User: The target is a VOC domain-containing protein from Sphingomonadaceae: MARYGALLGLSNWKRMDTDYVGRYRDSQGRIANRNAFAPWGAIHLEMIEPGVGDGNAKEWLRTRGEGIFHVGVATDDVRDRPLEADVIFEVLSQRQPDGSTAIVHLDTVTALGFFVELTWRPMAQRLDDWVRSAID
The starting nanobody is: QVQLVESGGGLVQPGGSLRLSCVDSRSISDYDSMNWYRQAPGKERELVAALITGEPPYYADSVKGRFTISRDNAKNTVYLQMRDLKPEDTAVYYCNLREYFDIGNSPWGQGTQVTVSS

The two are predicted to dock like this:
């Protein structure tokens, strides 16, 4: 965390522990991670320490080590996907208004070198607002 | 403001049953997920069961087949039916109701103690 902050010139880190039900490769399970966030120009950086549960972040860390493993894109509807890639991971505990999943990771590593995360825009905006706020 | 009240805990012998309740002043149909957690002394809080909009219920492996999560929208209540209770189920049980747009900061209730002891 501190190494990446110093290297990229980032400060104002916030921590959030997450605990939710996810689906990884069609298997539903509890996911619990420790996370840190910092503003980075027009975007933010999310640092993930995987904990309980199986997911693509834990598998990435085990097989590739530390590094950027996904890039987030806000979308008006997670189901409206311009990429022809399968969903590999879902945050099931968070829903769009019609009851569908609000956060997914697309299986894009072969094509792009990282996973694409699609997040429903109101939720993505709320997270970014929190990251940039003075309130912890 | 949201106020969550857990109830239904108590002292029970191994093999016994309890039904926990979680009541919220708002309609529970407004939530993305409705969760039961537990925390034993000296341990981290763990997710036990969840109702998730649009998905099958989740249960931790240690409680599958013994615990059932359900809801009654008319009573604004989420239940955790616990059967075949074991000493390792001893914990304070908390409900957590996750709203739309929730980034993981929903409030916790005070919890209800379940003690399984001979």
């Amino acid at each position: 965390m501190a190494r990446y902050g110093a290297l990229l010139g980032l400060s104002n880190w916030k921590r959030m522990d997450t605990d939710y039900v996810g689906r990884y490769r069609d298997s539903q399970g509890r996911i619990a991670n420790r996370n840190a966030f910092a503003p980075w120009g027009a975007i933010h950086l999310e640092m993930i320490e995987p904990g309980v549960g199986d997911g693509n972040a834990k598998e990435w860390l085990r097989t590739r080590g530390e590094g950027i493993f996904h890039v987030g894109v806000a979308t008006d509807d997670v189901r409206d996907r311009p990429l022809e890639a399968d969903v590999i991971f879902e945050v099931l505990s968070q829903r769009q208004p019609d009851g569908s999943t609000a956060i997914v990771h697309l299986d894009t590593v072969t094509a792009l070198g990282f996973f694409v995360e699609l997040t429903w825009r109101p939720m993505a905006q709320r997270l970014d607002d929190w990251v940039r706020s003075a309130i912890d | 403001q949201v106020q969550l009240v857990e109830s239904g805990g108590g002292l029970v012998q191994p093999g016994g049953s309890l039904r926990l309740s979680c009541v919220d002043s708002r309609s529970i149909s407004d939530y993305d997920s409705m969760n039961w957690y537990r925390q034993a002394p000296g341990k981290e809080r763990e997710l036990v069961a969840a109702l998730i909009t649009g998905e099958p219920p989740y249960y931790a492996d240690s409680v599958k087949g013994r615990f059932t999560i359900s809801r009654d929208n008319a009573k604004n209540t989420v239940y955790l039916q616990m059967r075949d209770l074991k000493p390792e189920d001893t914990a304070v049980y908390y409900c957590n109701l996750r709203e739309y747009f929730d980034i993981g900061n929903s409030p916790w209730g005070q919890g209800t103690q379940v003690t399984v002891s001979s």
Where do they meet?

Reply: The site centres on the target's Leu92–Arg95 loop, which all three binder CDRs touch. CDR2 and the framework also reach target residues between Asp19 and Arg30, while CDR3 lies against target Trp120 and the helix carrying Arg126 and Trp130. Numbering is sequential along each chain, not by an antibody scheme. All structures and outcomes here are computed rather than measured, and real binding may differ.

User: Is binding impaired by lysine in place of binder Ser33?

Reply: Yes, it is predicted to be impaired. Serine rests against target Ser93, whereas lysine finds no stable partner. Binder Tyr100 gains contacts, but Asp32 and Arg98 lose hydrogen bonds to the target backbone. The long side chain probably fits poorly here, and the parent sequence keeps serine.

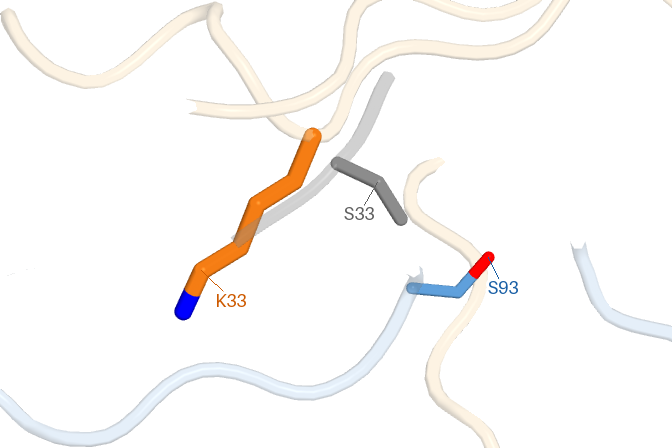
Lysine in place of Ser33 near target Ser93, with old side chains gray, new ones orange and target residues blue. These views use one predicted model apiece and draw its polar contacts as dashes; only those that persist from model to model count as bonds in the text.

User: Does phenylalanine in place of Ile103 compromise recognition?

Reply: No, predicted recognition is about the same. Isoleucine touches target Met16, Arg126 and Trp130, and phenylalanine keeps only Met16. The contacts don't explain why that costs so little. Isoleucine stays.

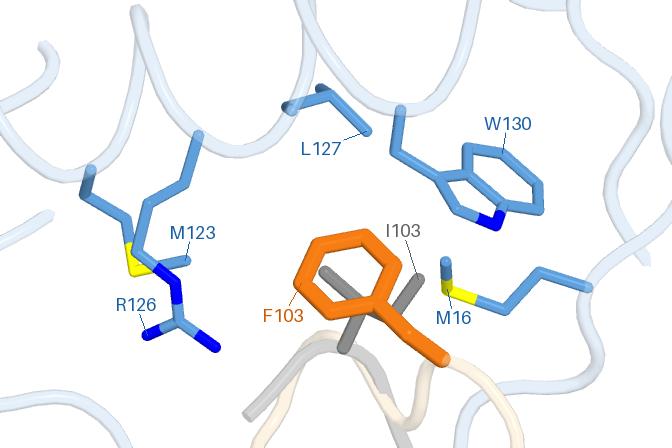
Phenylalanine in place of Ile103, old binder overlaid on the new pose, near target Met16, Arg126 and Trp130.

User: Verdict on tryptophan in place of Tyr100?

Reply: Beneficial, by prediction. Tyrosine only grazes the target. Tryptophan settles against target Trp120, Pro122 and Met123, and its backbone hydrogen-bonds to target Gln94. Binder Ser33 also gains a bond to the backbone of target Ser93. The larger ring probably covers a hydrophobic patch that tyrosine leaves unused. This mutant becomes the parent sequence.

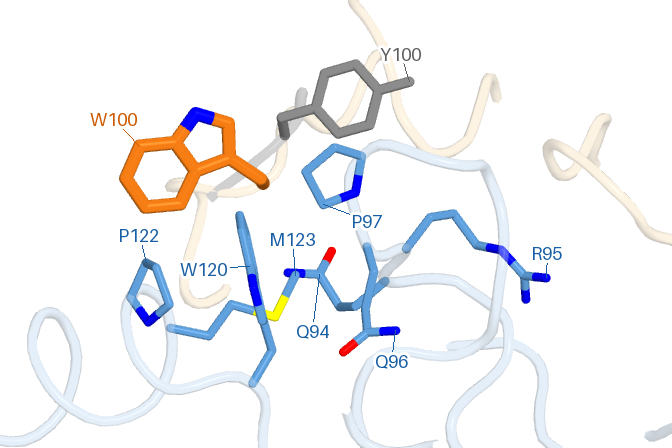
Tryptophan in place of Tyr100, with target Gln94, Trp120, Pro122 and Met123.

User: Is binding impaired by aspartate in place of Ser33?

Reply: Yes, severely, in the model. Aspartate trades serine's hold on target Ser93 for a salt bridge with target Arg95. The pose shifts, and binder Asp32 loses its contacts with that loop. With either charge faring worse, this position seems to suit a small, neutral residue. Serine stays.

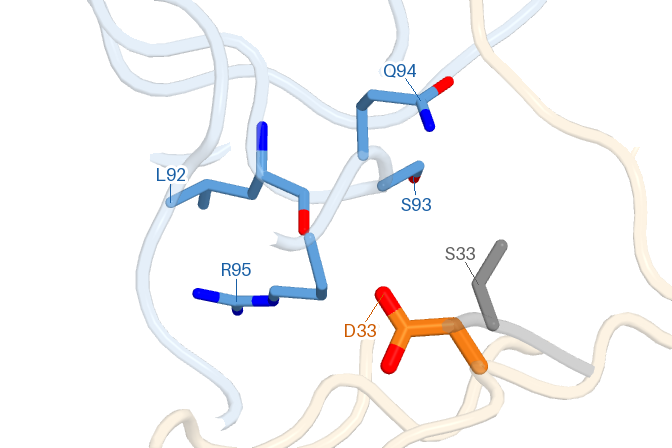
Aspartate in place of Ser33, beside target Leu92 to Arg95.

User: Does proline in place of Glu99 compromise recognition?

Reply: Yes, recognition is expected to suffer. Glutamate brushes target Gln94, and proline makes no lasting contact. Binder Phe101 gains packing, but Ile52 and Glu55 both let go of target Arg95. Proline's rigid backbone may reshape CDR3 and tilt the binder. The change is dropped.

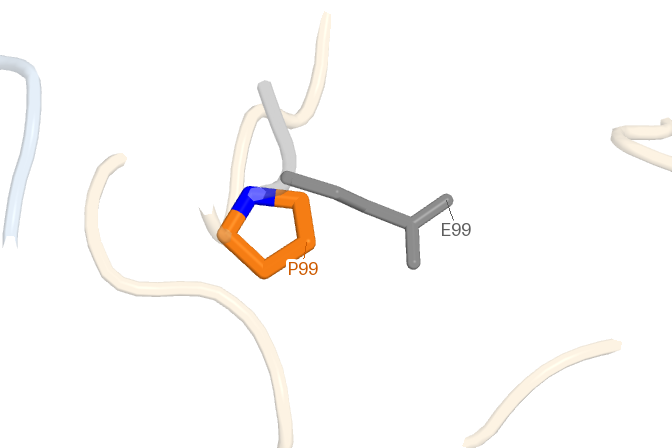
Proline in place of Glu99, with no target residue near enough to draw.

User: Verdict on glutamine in place of Pro56 with glutamate in place of Arg98?

Reply: Strongly detrimental, as predicted, so neither is kept. Glutamine preserves proline's backbone bond to target Gln28. Glutamate loses arginine's bond to the backbone of target Asp19 and its packing on target Gln94, and binder Trp100 leaves target Trp120. A negative charge near Asp19 is the likelier cause, though the pair can't be separated.

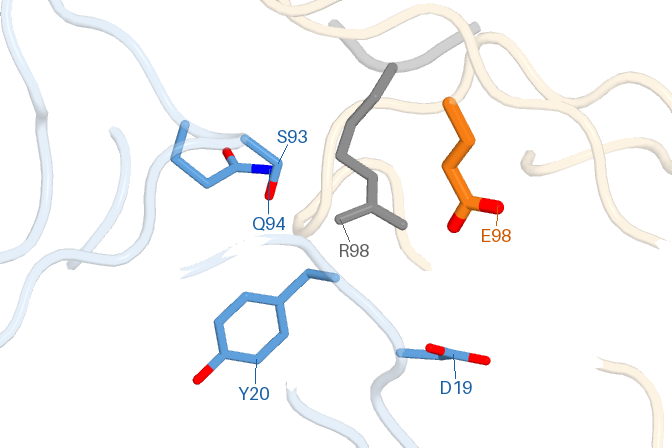
Glutamate in place of Arg98, near target Asp19 and Gln94.

User: Is binding impaired by leucine in place of Arg98?

Reply: Yes, modelled binding is weaker. Leucine touches target Asp19, Tyr20 and Ser93 and makes a backbone bond to Gln94, but its side chain cannot donate arginine's hydrogen bond. Binder Trp100 slips off target Trp120 and Pro122, so arginine may help position the loop. It stays.

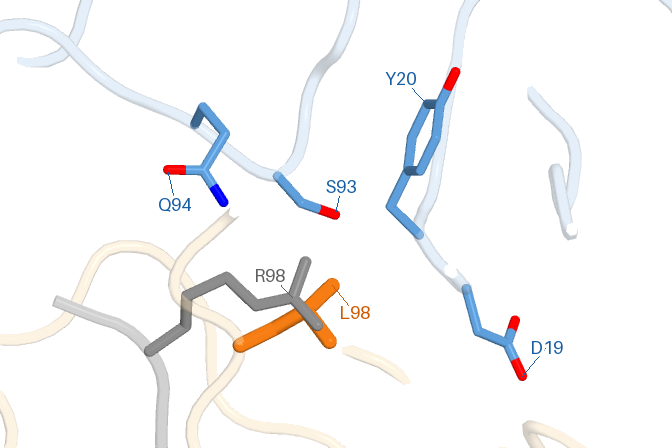
Leucine in place of Arg98, with target Asp19, Tyr20, Ser93 and Gln94.

User: Does tryptophan in place of Asp32 compromise recognition?

Reply: Yes, predicted recognition is compromised. Tryptophan lies against target Arg95 and Pro97 but gives up aspartate's contact with Gln94 and its bond to the Arg95 backbone. Binder Ser33 loses its hydrogen bond too. A compact polar group apparently suits this loop better, and aspartate stays.

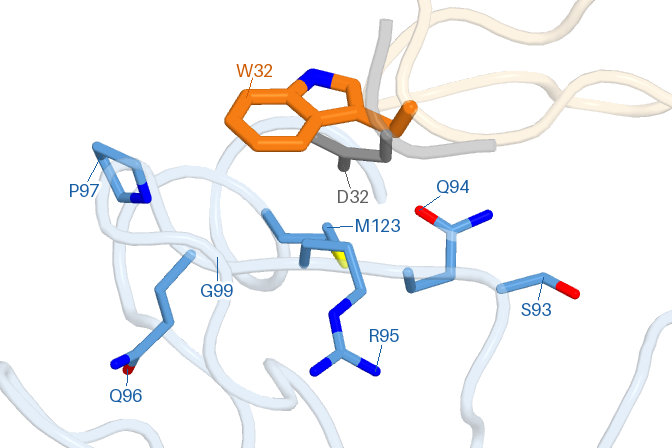
Tryptophan in place of Asp32, near target Gln94, Arg95 and Pro97.

User: Verdict on isoleucine in place of Ser33 with arginine in place of Tyr58?

Reply: Highly detrimental in the prediction, and both are discarded. No reliable pose emerges, so the new contacts are unknown. Isoleucine lacks the hydroxyl that serine offers target Ser93, and arginine puts a positive charge where tyrosine rests on target Val21, Gly29 and Arg30. Either could be responsible.

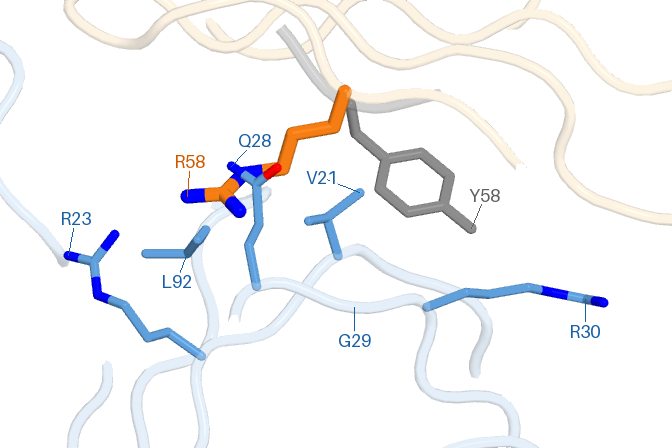
Arginine in place of Tyr58, overlaid on the parent's pose, near target Val21, Gly29 and Arg30.

User: Is binding impaired by glycine in place of Arg98?

Reply: Yes, it is computed to weaken. Glycine makes a backbone bond to target Gln94 but has no side chain to reach target Asp19. Binder Trp100 again leaves target Trp120, supporting the idea that arginine steadies CDR3. The parent sequence stands.

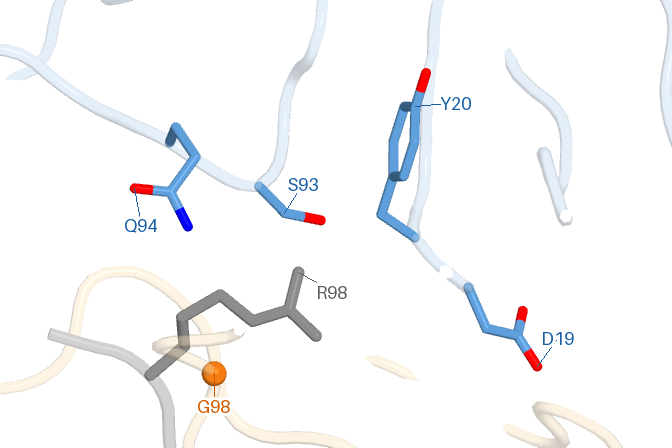
Glycine in place of Arg98, near target Asp19 and Gln94.

User: Do valine in place of Thr53 and threonine in place of Glu99 compromise recognition?

Reply: No, predicted recognition improves. Valine keeps the backbone bond to target Arg95, and Thr99 gains one to target Gln94, which glutamate only skims. Binder Ile52 and Ile103 each shed a contact. The added bond may explain the gain, but neither change is tested alone. Both enter the parent sequence.

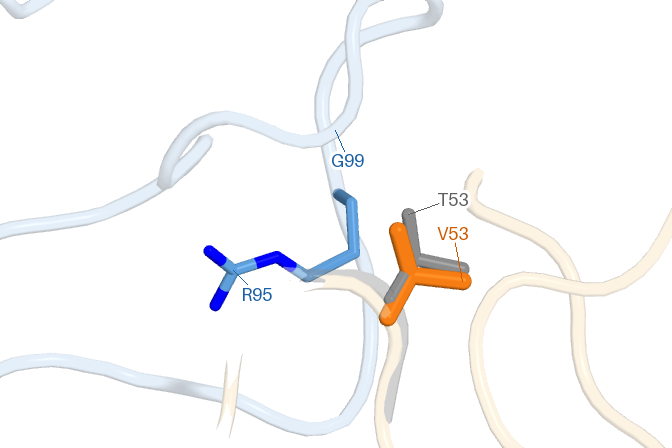
Valine in place of Thr53, with target Arg95 and Gly99.

User: Verdict on serine in place of Asp32 with glycine in place of Phe101?

Reply: Neutral in the model, and not adopted. Serine retains aspartate's contacts and adds a hydrogen bond to target Gln94, so a negative charge seems unnecessary here. Glycine loses the ring's packing on target Arg126 but keeps the backbone bond. Binder Arg98 loses its bond to target Asp19 while binder Leu47 gains one, so gains and losses may cancel.

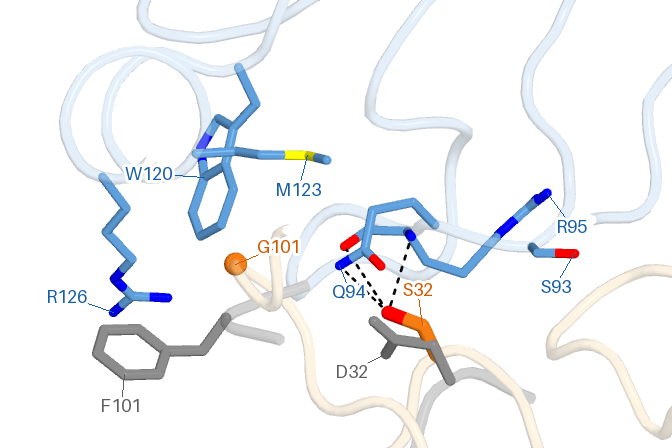
Serine in place of Asp32 and glycine in place of Phe101, near target Gln94, Arg95 and Arg126.

User: Is binding impaired by lysine in place of Arg98 with glycine in place of Phe101?

Reply: No, it is expected to be preserved. Lysine still bonds to the backbone of target Asp19, though it misses arginine's contacts with Gln94. Glycine again keeps the bond to target Arg126. This suggests that either long, positive residue serves at 98 and that the ring at 101 adds little. The parent sequence is unchanged.

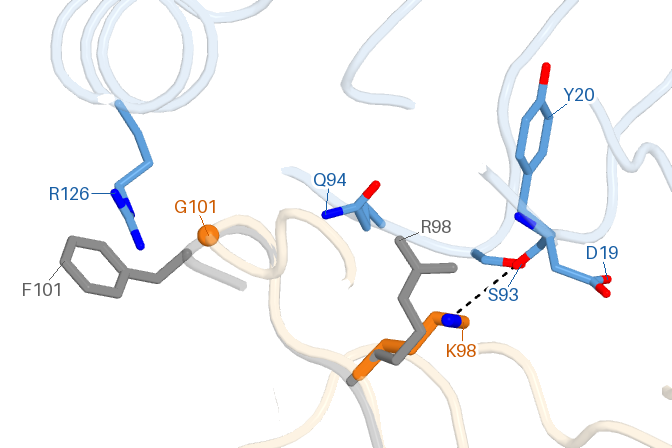
Lysine in place of Arg98 and glycine in place of Phe101, near target Asp19, Gln94 and Arg126.

User: Does leucine in place of Pro57 compromise recognition?

Reply: Yes, modelled recognition declines. Both residues hardly touch target Gln28, and the small shifts elsewhere offer no clear explanation. Proline may help hold CDR2 in shape, and it stays.

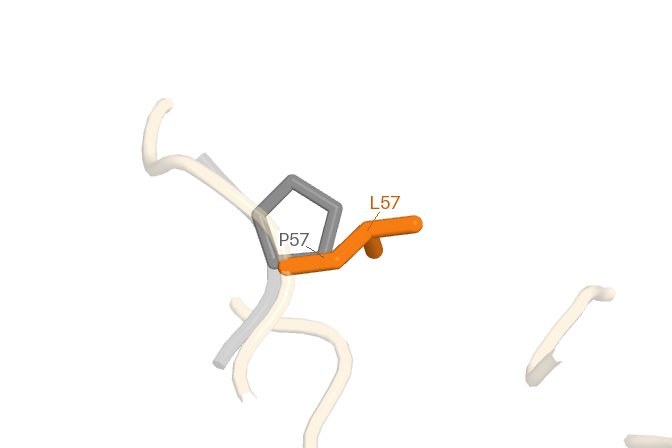
Leucine in place of Pro57, with no target residue near enough to draw.

User: Verdict on tyrosine in place of Ala50?

Reply: Predicted to be very detrimental. Alanine just reaches target Val21, and with tyrosine the model finds no dependable pose. There is probably no room for a ring, so alanine stays.

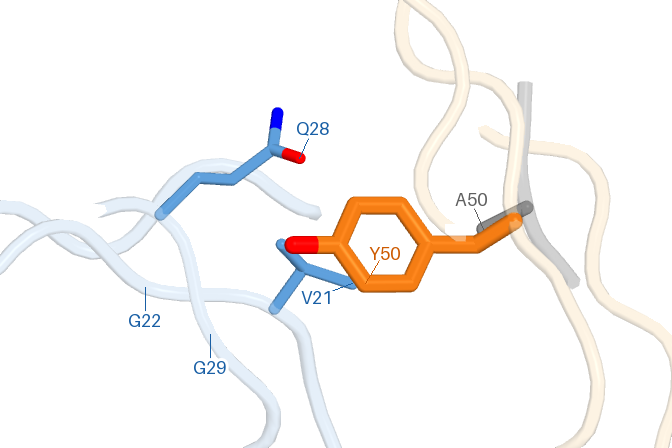
Tyrosine in place of Ala50, overlaid on the parent's pose, near target Val21, Gly22, Gln28 and Gly29.

User: Is binding impaired by valine in place of Ile103?

Reply: No, predicted binding is preserved. Valine keeps contact with target Arg126 and Trp130 and exchanges Leu127 for Met16. This spot seems to accept hydrophobic residues of several sizes. Isoleucine remains.

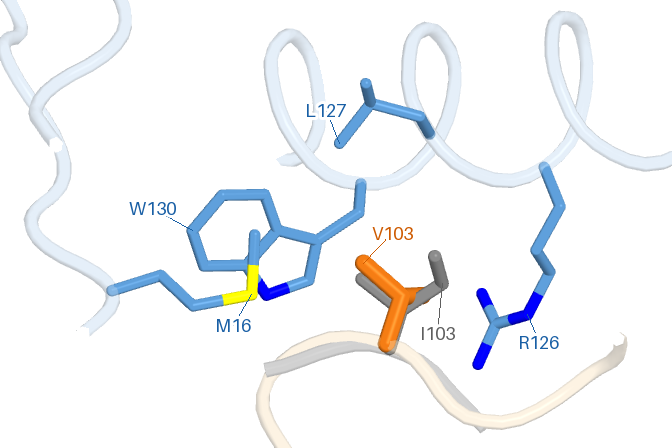
Valine in place of Ile103, with target Met16, Arg126, Leu127 and Trp130.

User: Do leucine in place of Tyr58 and aspartate in place of Gly104 compromise recognition?

Reply: Yes, according to the prediction, and neither is kept. Leucine touches only target Gln28, abandoning tyrosine's contacts with Val21, Gly29 and Arg30, and binder Tyr37 loses target Asp19. Aspartate, like glycine, merely grazes target Met16. The missing ring is the more visible loss, but aspartate may share the blame.

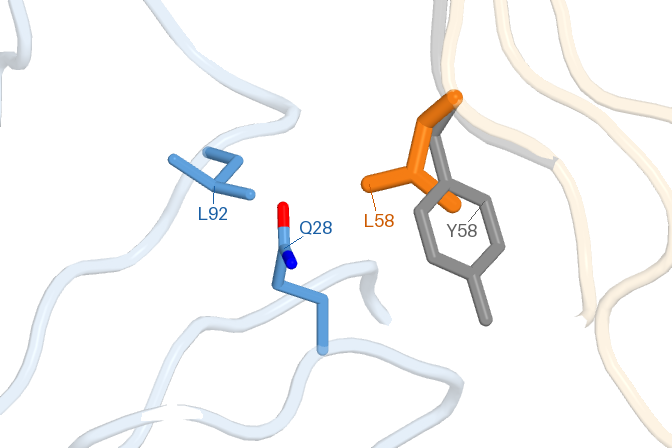
Leucine in place of Tyr58, old binder overlaid on the new pose, near target Gln28 and Leu92.

User: Which design is best overall?

Reply: The one with valine in place of Thr53, threonine in place of Glu99 and tryptophan in place of Tyr100. It is predicted to be far better than the start, with moderate confidence in its interface.
Its sequence is: QVQLVESGGGLVQPGGSLRLSCVDSRSISDYDSMNWYRQAPGKERELVAALIVGEPPYYADSVKGRFTISRDNAKNTVYLQMRDLKPEDTAVYYCNLRTWFDIGNSPWGQGTQVTVSS

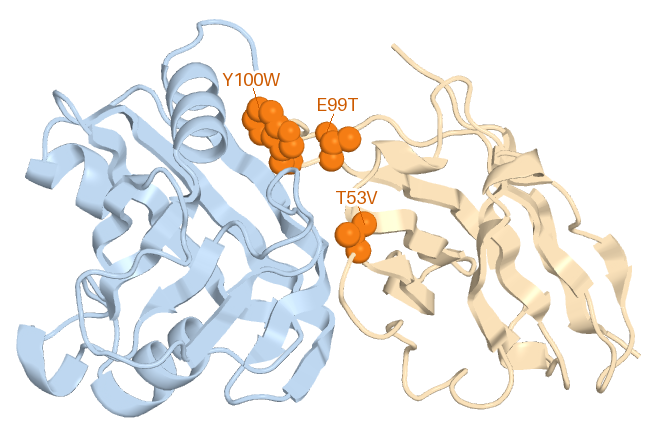
The final complex, target pale blue and binder pale orange, with changed side chains as orange spheres.

User: What does this target want from a binder?

Reply: The predictions favor a network of hydrogen bonds to the target's Ser93–Arg95 loop, made by compact polar side chains at binder 32 and 33 and by the backbone at 53, 99, 100 and 102. They favor tryptophan at 100 against target Trp120, Pro122 and Met123, and arginine or lysine at 98 reaching target Asp19. The best design also keeps binder Glu55 between target Arg23 and Arg95, and binder Tyr58 over target Val21, though neither is varied alone. Position 103 accepts several hydrophobic residues, and 101 appears to contribute mainly its backbone.

They disfavor bulk at binder 32 or 50, charge at 33, proline at 99, leucine at 57, and loss of the positive side chain at 98. New contacts tend not to pay when they displace the bonds to the target loop or move binder Trp100 off its patch.